Biochemist: How does a binder grip a mostly helical surface where tyrosine rings lie among charged side chains? That is the problem facing a 91-residue minibinder against a DUF3408 domain-containing protein.

The target is: MITTKITIKPHLAEYIIGKYNACELGPIRFPDRDDLYHTVFSLTEKRPNNCPVDSGNLELVLPERREGKSPLTFNYLGYRSVKIIEKKIETRLWAELHDLIDENKHFYGIQYIESVAYFMRKYAIVSISEDALLKNYYRWREIVRQKKRRRSYQKREL

The starting binder is: GGMTVKDMLKILRQLEKNVNASGLIRVYFALGQKPNGKYVVLNEDGKPIVESKDLEEAARKVVEYILKLNPKLKEVVDRALEEAEEEIKRD

Modelled complex:
């Protein structure tokens, strides 16, 4: 088992650890069918000469079952690759949170702030505030409202 | 009077804290109220485990849910309820 450590925003690391390791302190292994597994595999490169020891707040198990890219040789994630991985994790966090807030309100009458608090407790997210997550939801809801307005206007012209 | 939503939330948070600290199971609850007045409690998988117009009944059913998952948690749950009651009295 070959691993590497990366540094991403703390709340994103907490989310991934909470989601995939259920509070274990071991390296994160993405399922083979997960888009993150394929993303990490596509981004691994040959390790540069004199590369420092990996450090960071998220330790990943490198994909091993692909012909052509052995993790014994292809075990480096550069700065840009880490940013791509971070962005995909962030997009996933927001999508899950926004869906949770909407569904919980619609089906069960759960207050928005309560859904945020529940999400944070479930994944042990502590490095970002409830208010910051809630503000992100309101920004997203406004974007969706504006897109619905544009689509309604376009339909009327047809 | 009767139990308030704030009281229920304190009970749920204390149950989560004490049960999760035991290391035996992990539970998380969300509380809502439908337009028909019924309270709903979701578990850690987002599934409704309680639906009731009475918050005291809802609290009992949450306790039943925890004990069904692991009966050895009886003393942990009893302590959580005592601690929640103390917190409610301070408010």
């Amino acid at each position: 088992m070959i691993t590497t450590k990366i540094t991403i925003k703390p709340h994103l690391a907490e989310y991934i650890i909470g989601k995939y390791n259920a509070c274990e302190l071991g390296p994160i292994r993405f399922p083979d069918r997960d888009d993150l597994y394929h993303t990490v595999f596509s981004l691994t490169e040959k390790r540069p000469n004199n590369c420092p020891v990996d450090s960071g707040n998220l330790e990943l198990v490198l994909p091993e079952r692909r012909e052509g890219k052995s993790p014994l040789t292809f075990n480096y994630l550069g700065y840009r690759s880490v940013k791509i991985i971070e962005k995909k994790i962030e997009t996933r966090l927001w999508a899950e949170l926004h869906d949770l807030i909407d569904e919980n309100k619609h089906f069960y009458g759960i207050q928005y702030i309560e859904s945020v608090a529940y999400f944070m407790r479930k994944y042990a997210i502590v490095s970002i505030s409830e208010d910051a997550l809630l503000k992100n939801y309101y920004r997203w809801r406004e974007i969706v409202r504006q897109k619905k307005r544009r689509r309604s206007y376009q339909k009327r012209e047809l | 009077g009767g139990m308030t939503v704030k009281d229920m939330l304190k009970i749920l948070r204390q149950l989560e804290k004490n049960v999760n600290a035991s290391g035996l199971i992990r539970v998380y609850f969300a509380l809502g109220q439908k337009p028909n007045g019924k309270y709903v409690v979701l578990n850690e998988d987002g599934k409704p485990i309680v639906e009731s117009k009475d918050l005291e009944e809802a609290a009992r059913k949450v306790v039943e849910y925890i004990l069904k998952l692991n009966p050895k948690l009886k003393e942990v749950v009893d302590r959580a309820l005592e601690e929640a009651e103390e917190e409610i009295k301070r408010d």

Structural biologist: It has to accommodate the target's Y108, I110 and Y118 alongside acidic E114 and basic R121 and K122. All structures and outcomes here are computed predictions, untested by experiment. Each mutant is made from and compared with the incumbent, the best design so far.

Biochemist: True or false: F29->D changes predicted binding very little.

Structural biologist: False; predicted binding deteriorates sharply. In a binder loop, F29 hydrogen-bonds through its backbone to target R121. Aspartate has the same backbone, yet the mutant finds no reliable docking position, so the ring may help shape that loop.

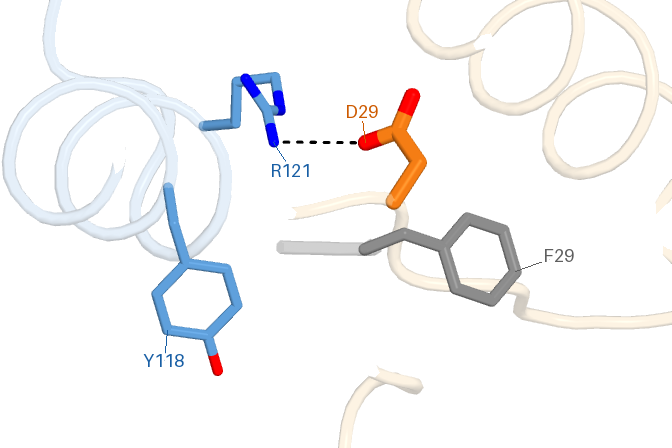
F29->D near target Y118 and R121, with the old side chain gray, the new one orange and target residues blue. Dashes in these pictures mark polar contacts in a single prediction; the text goes by what most predictions agree on, which may be fewer bonds.

Biochemist: Does G46->M do anything to modelled binding?

Structural biologist: Yes, it is predicted to weaken it. The loop glycine only grazes target Y108 and Y118. Methionine rests against target E114 and Y118, and binder Y28 gains a hydrogen bond to E114. However, target R121 loses its salt bridge with binder E16 and its packing with binder R13, which may outweigh the gains.

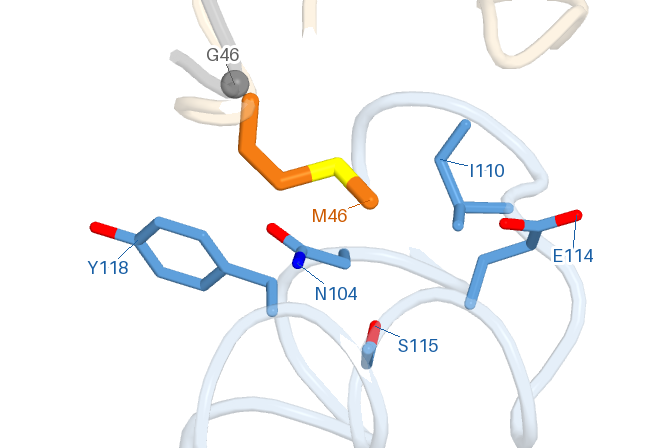
G46->M, with the old binder overlaid on the new pose, near target I110, E114 and Y118.

Biochemist: Your prediction for A30->I: tighter, looser or the same?

Structural biologist: About the same, as modelled. On the binder's first strand, alanine contacts target Y118, while isoleucine also reaches I110 and E114. Losses elsewhere perhaps cancel that: binder Q33 gives up its backbone bond to target G109, and binder L42 and P48 leave target I110 and Y108, respectively. Alanine stays.

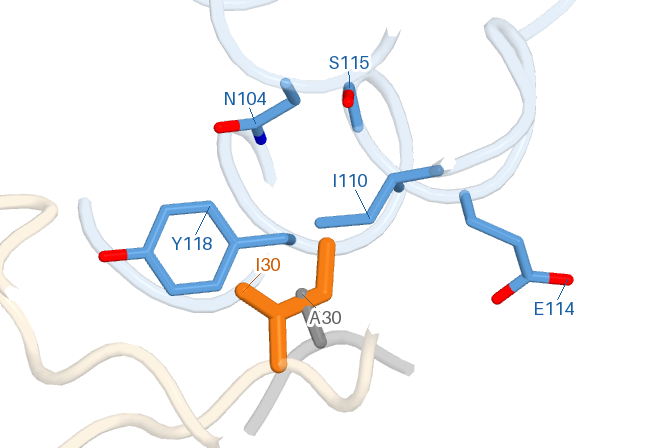
A30->I near target I110, E114 and Y118.

Biochemist: Suppose R13->E is introduced. What happens?

Structural biologist: Predicted binding decreases steeply. From the binder's first helix, R13 forms a salt bridge with target E114 and lies against target R121 despite their like charges. With glutamate, no dependable complex emerges. It could in principle attract R121, but turning attraction to E114 into repulsion plausibly matters more.

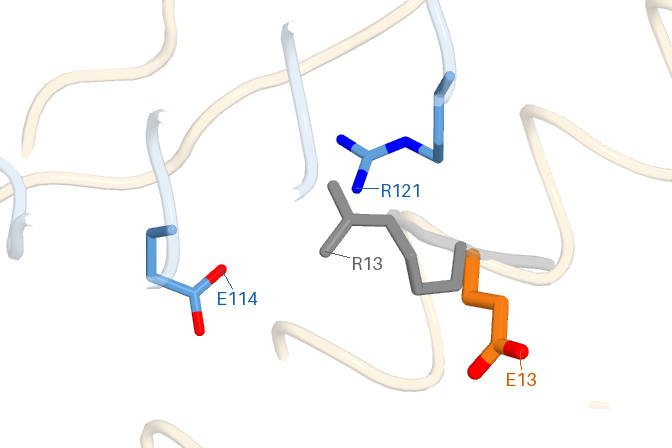
R13->E near target E114 and R121.

Biochemist: Say what F29->V does to the interaction.

Structural biologist: It greatly loosens the predicted interaction. Where F29 makes its backbone bond to target R121, the valine mutant has no convincing placement. Being hydrophobic is apparently not enough at this loop position.

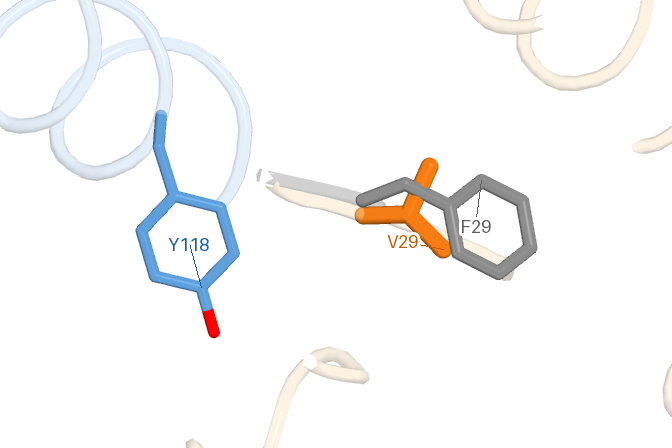
F29->V near target Y118.

Biochemist: Do F29->Y and P48->F together compromise recognition?

Structural biologist: Yes, predicted recognition is badly compromised. These binder loop residues originally provide the backbone bond to target R121 and packing against target Y108, respectively; the mutant's docking is too uncertain to read. The added hydroxyl, the replacement of rigid proline, or both could be responsible. The starting design remains the incumbent.

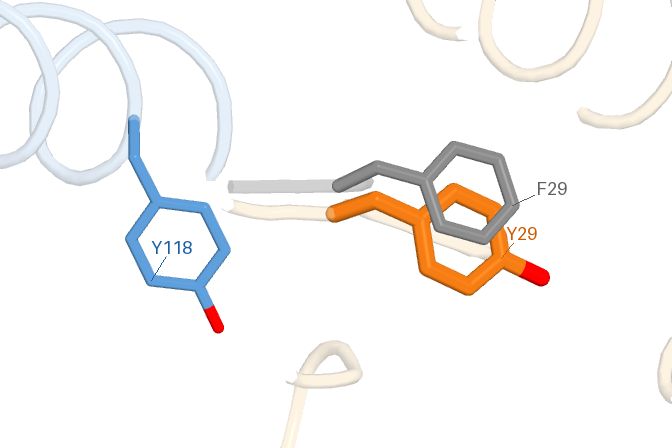
F29->Y near target Y118.

Biochemist: True or false: G1->S with L9->K makes little difference.

Structural biologist: False; predicted binding improves, and this mutant becomes the incumbent. Neither glycine nor serine at the binder's tip holds a steady target contact. In the first helix, L9 skims target E114, and lysine skims Q111 and E114. A positive charge near that acid may help, but such faint contacts explain little, and neither mutation can be credited alone.

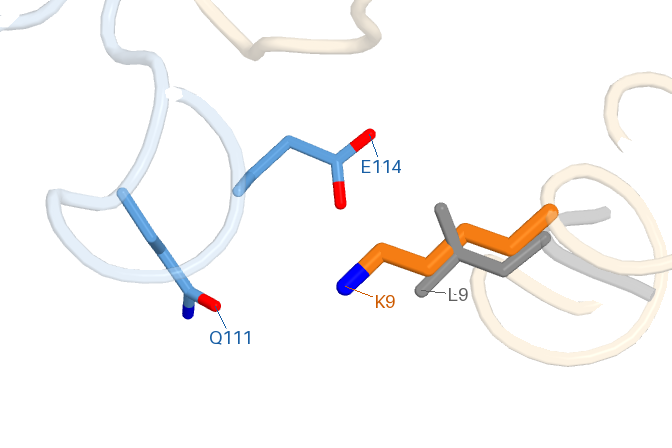
L9->K near target Q111 and E114.

Biochemist: Does L42->N affect binding at all?

Structural biologist: Yes, it strengthens predicted binding and is carried forward. On the binder's second strand, asparagine keeps leucine's packing against target Y108 and I110, and its amide can reach target N104 for a hydrogen bond. Binder A30 also gains contact with I110, and the backbone of binder G46 bonds to target Y118. The benefit may come from this wider settling.

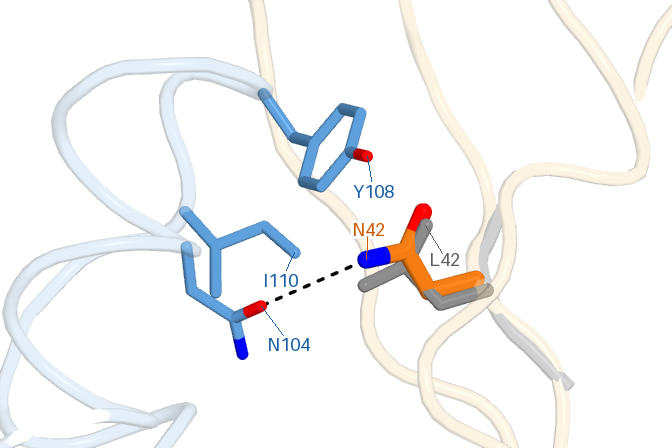
L42->N near target N104, Y108 and I110.

Biochemist: Give a predicted verdict on E44->D: tighter, looser or the same?

Structural biologist: Much looser, as computed. Either acid in this binder loop makes backbone hydrogen bonds to target Y118 and K122. Elsewhere, though, binder R26 leaves target C23, and binder N42 and G46 lose their bonds to target N104 and Y118. Shortening the side chain by a methylene seems to disturb the surrounding fit, even with charge preserved.

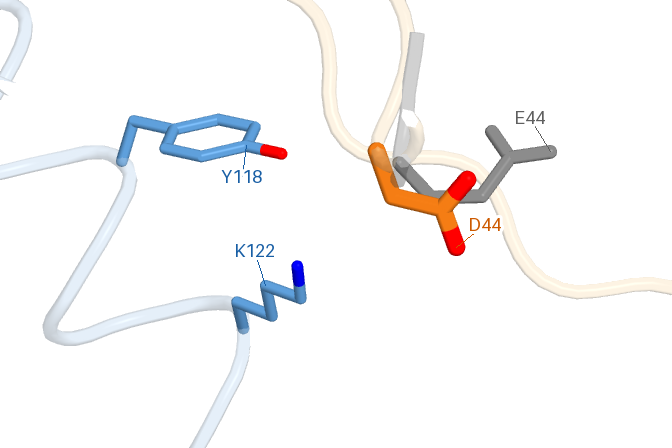
E44->D near target Y118 and K122.

Biochemist: What happens if F29->V goes into the current incumbent?

Structural biologist: Predicted binding again decreases sharply. This time the complex is interpretable: valine retains the backbone bond to target R121, while binder R26 loses contact with target C23. That hardly explains so large a drop, though it fits a role for phenylalanine in supporting the loop.

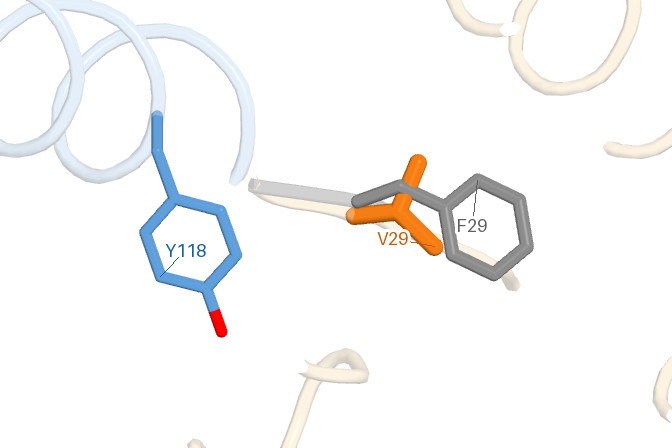
F29->V beside target Y118.

Biochemist: Tell me what N42->I does to the interaction.

Structural biologist: It tightens the modelled interaction, giving a new incumbent. This strand position surrenders its hydrogen bond to target N104, keeps Y108 and I110, and now also packs against Y118. Since leucine is similarly hydrophobic yet trails asparagine, shape is the likelier explanation: isoleucine branches closer to the backbone and may fit this patch better.

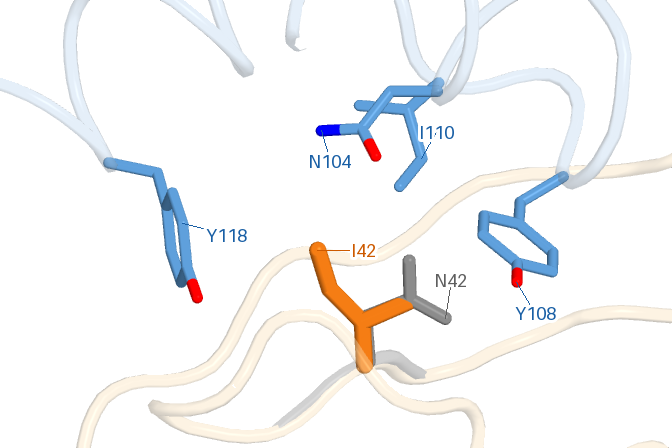
N42->I near target N104, Y108, I110 and Y118.

Biochemist: Does Q33->E compromise recognition of the target?

Structural biologist: No, predicted recognition is essentially unaffected. On the binder's first strand, Q33 pairs backbone to backbone with target Y108 and G109. Glutamate keeps only the G109 bond, while binder K9 gains packing against target E114. Main-chain pairing probably makes the side chain's charge less important. The incumbent keeps glutamine.

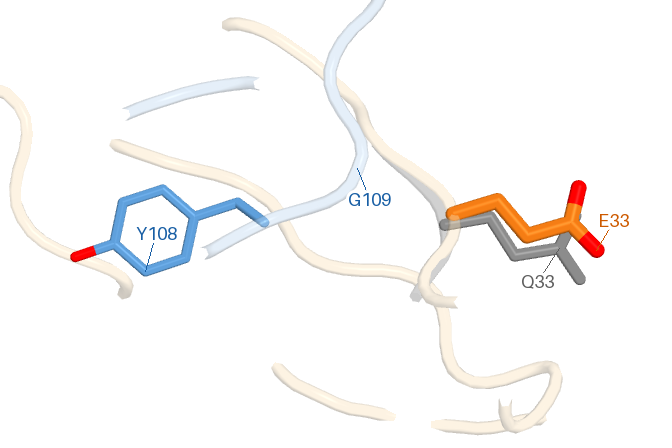
Q33->E near target Y108 and G109.

Biochemist: True or false: R26->K changes predicted binding very little.

Structural biologist: True, according to the prediction. In the incumbent, this loop arginine merely brushes target A22, and lysine has no persistent target contact. The charge is conserved and there seems little to lose. Arginine stays.

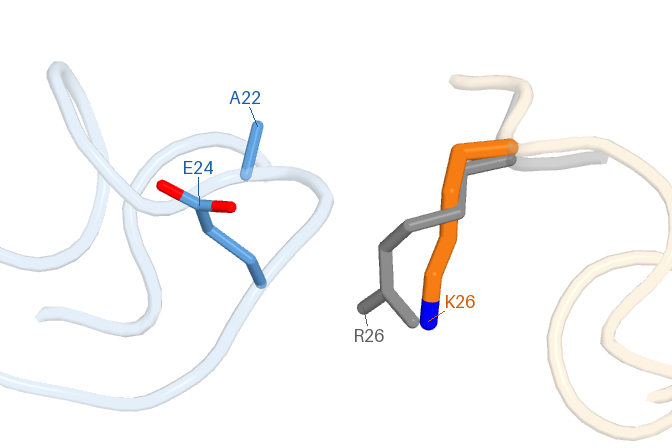
R26->K near target A22 and E24.

Biochemist: Does L31->G do anything to binding?

Structural biologist: Not really; it is predicted to be neutral. Leucine and glycine at this first-strand position both make only glancing contact with target I110, suggesting the side chain adds little to the interface. The mutation is not kept.

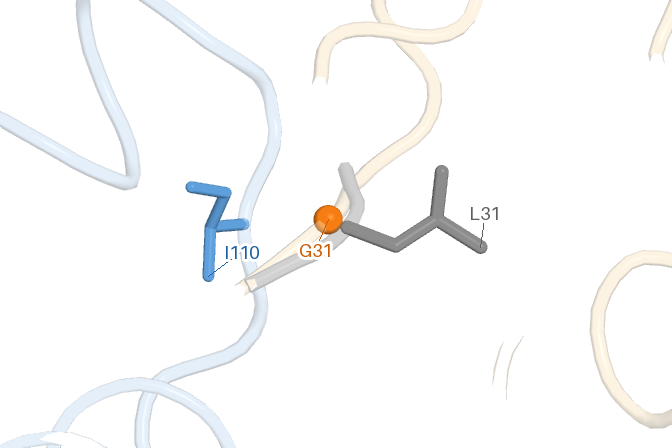
L31->G near target I110.

Biochemist: Is G46->D expected to bind tighter, looser or the same?

Structural biologist: Far looser, in the prediction. The loop glycine's backbone bonds to target Y118. Aspartate keeps that and adds further hydrogen bonding to Y118, packing against target L100 and Y118, and a salt bridge with target K122. But it also approaches the target's negative E96. Repulsion may contribute, although uncharged methionine also fares worse here, so the loop may need glycine's small size or flexibility.

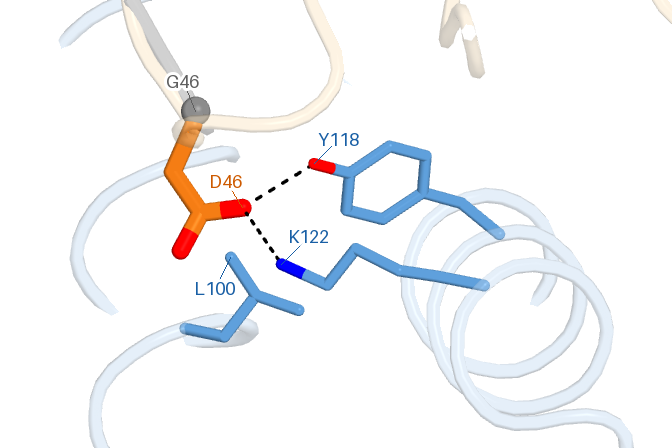
G46->D near target L100, Y118 and K122.

Biochemist: Suppose A30->I and I42->Y come in together. What happens?

Structural biologist: Expected binding decreases drastically. In the incumbent, both strand residues contact target I110 and Y118, with binder I42 also reaching target Y108; the mutant cannot be placed with any certainty. Enlarging both may overcrowd one patch. A30->I alone is neutral in the starting design, which casts suspicion on tyrosine or the combination without separating them.

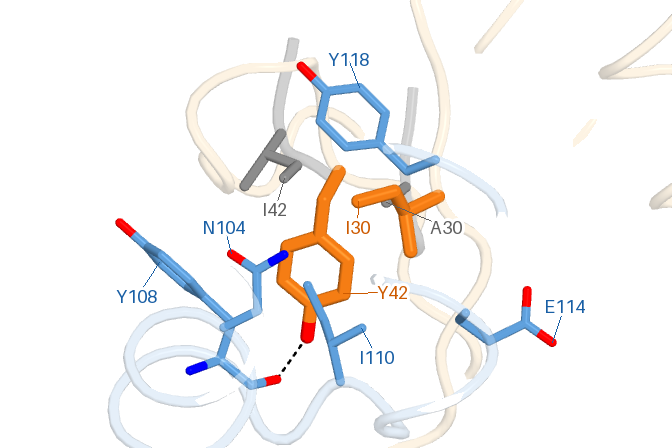
A30->I and I42->Y near target Y108, I110 and Y118.

Biochemist: Which design comes out best overall?

Structural biologist: The one carrying G1->S, L9->K and L42->I, the last reached through asparagine. It is predicted to bind far better than the start, with a confidently modelled interface.

Its sequence is: SGMTVKDMKKILRQLEKNVNASGLIRVYFALGQKPNGKYVVINEDGKPIVESKDLEEAARKVVEYILKLNPKLKEVVDRALEEAEEEIKRD

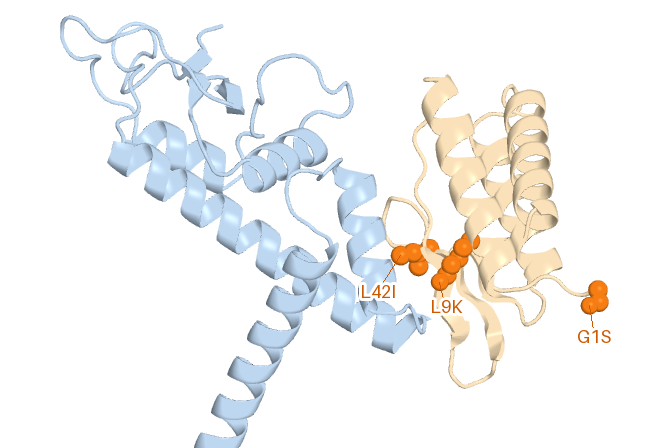
The final complex, with the target pale blue, the binder pale orange and side chains that differ from the start as orange spheres.

Biochemist: So what does this target want from a binder?

Structural biologist: The predictions favor well-fitted hydrophobic side chains over target Y108, I110 and Y118: isoleucine at binder position 42, with alanine sufficient at 30. Binder V40 and P48 also cover Y108, and binder Y28 lies across target Y118, R121 and K122. Backbone hydrogen bonds come from binder F29, Q33, N43, E44 and G46, and the predictions prefer phenylalanine at 29, glutamate at 44 and glycine at 46, so a backbone contact does not make a residue freely replaceable.

On the binder's first helix, they favor positive side chains at 9 and 13 alongside the acid at 16. In the final model, K9 forms the salt bridge with target E114, R13 rests against target R121, and E16 pairs with that arginine's charge. Binder positions 26, 31 and 33 tolerate the mutations tried. The predictions argue against an acid at 13, a shorter acid at 44, replacing F29 or G46, and enlarging 30 and 42 together.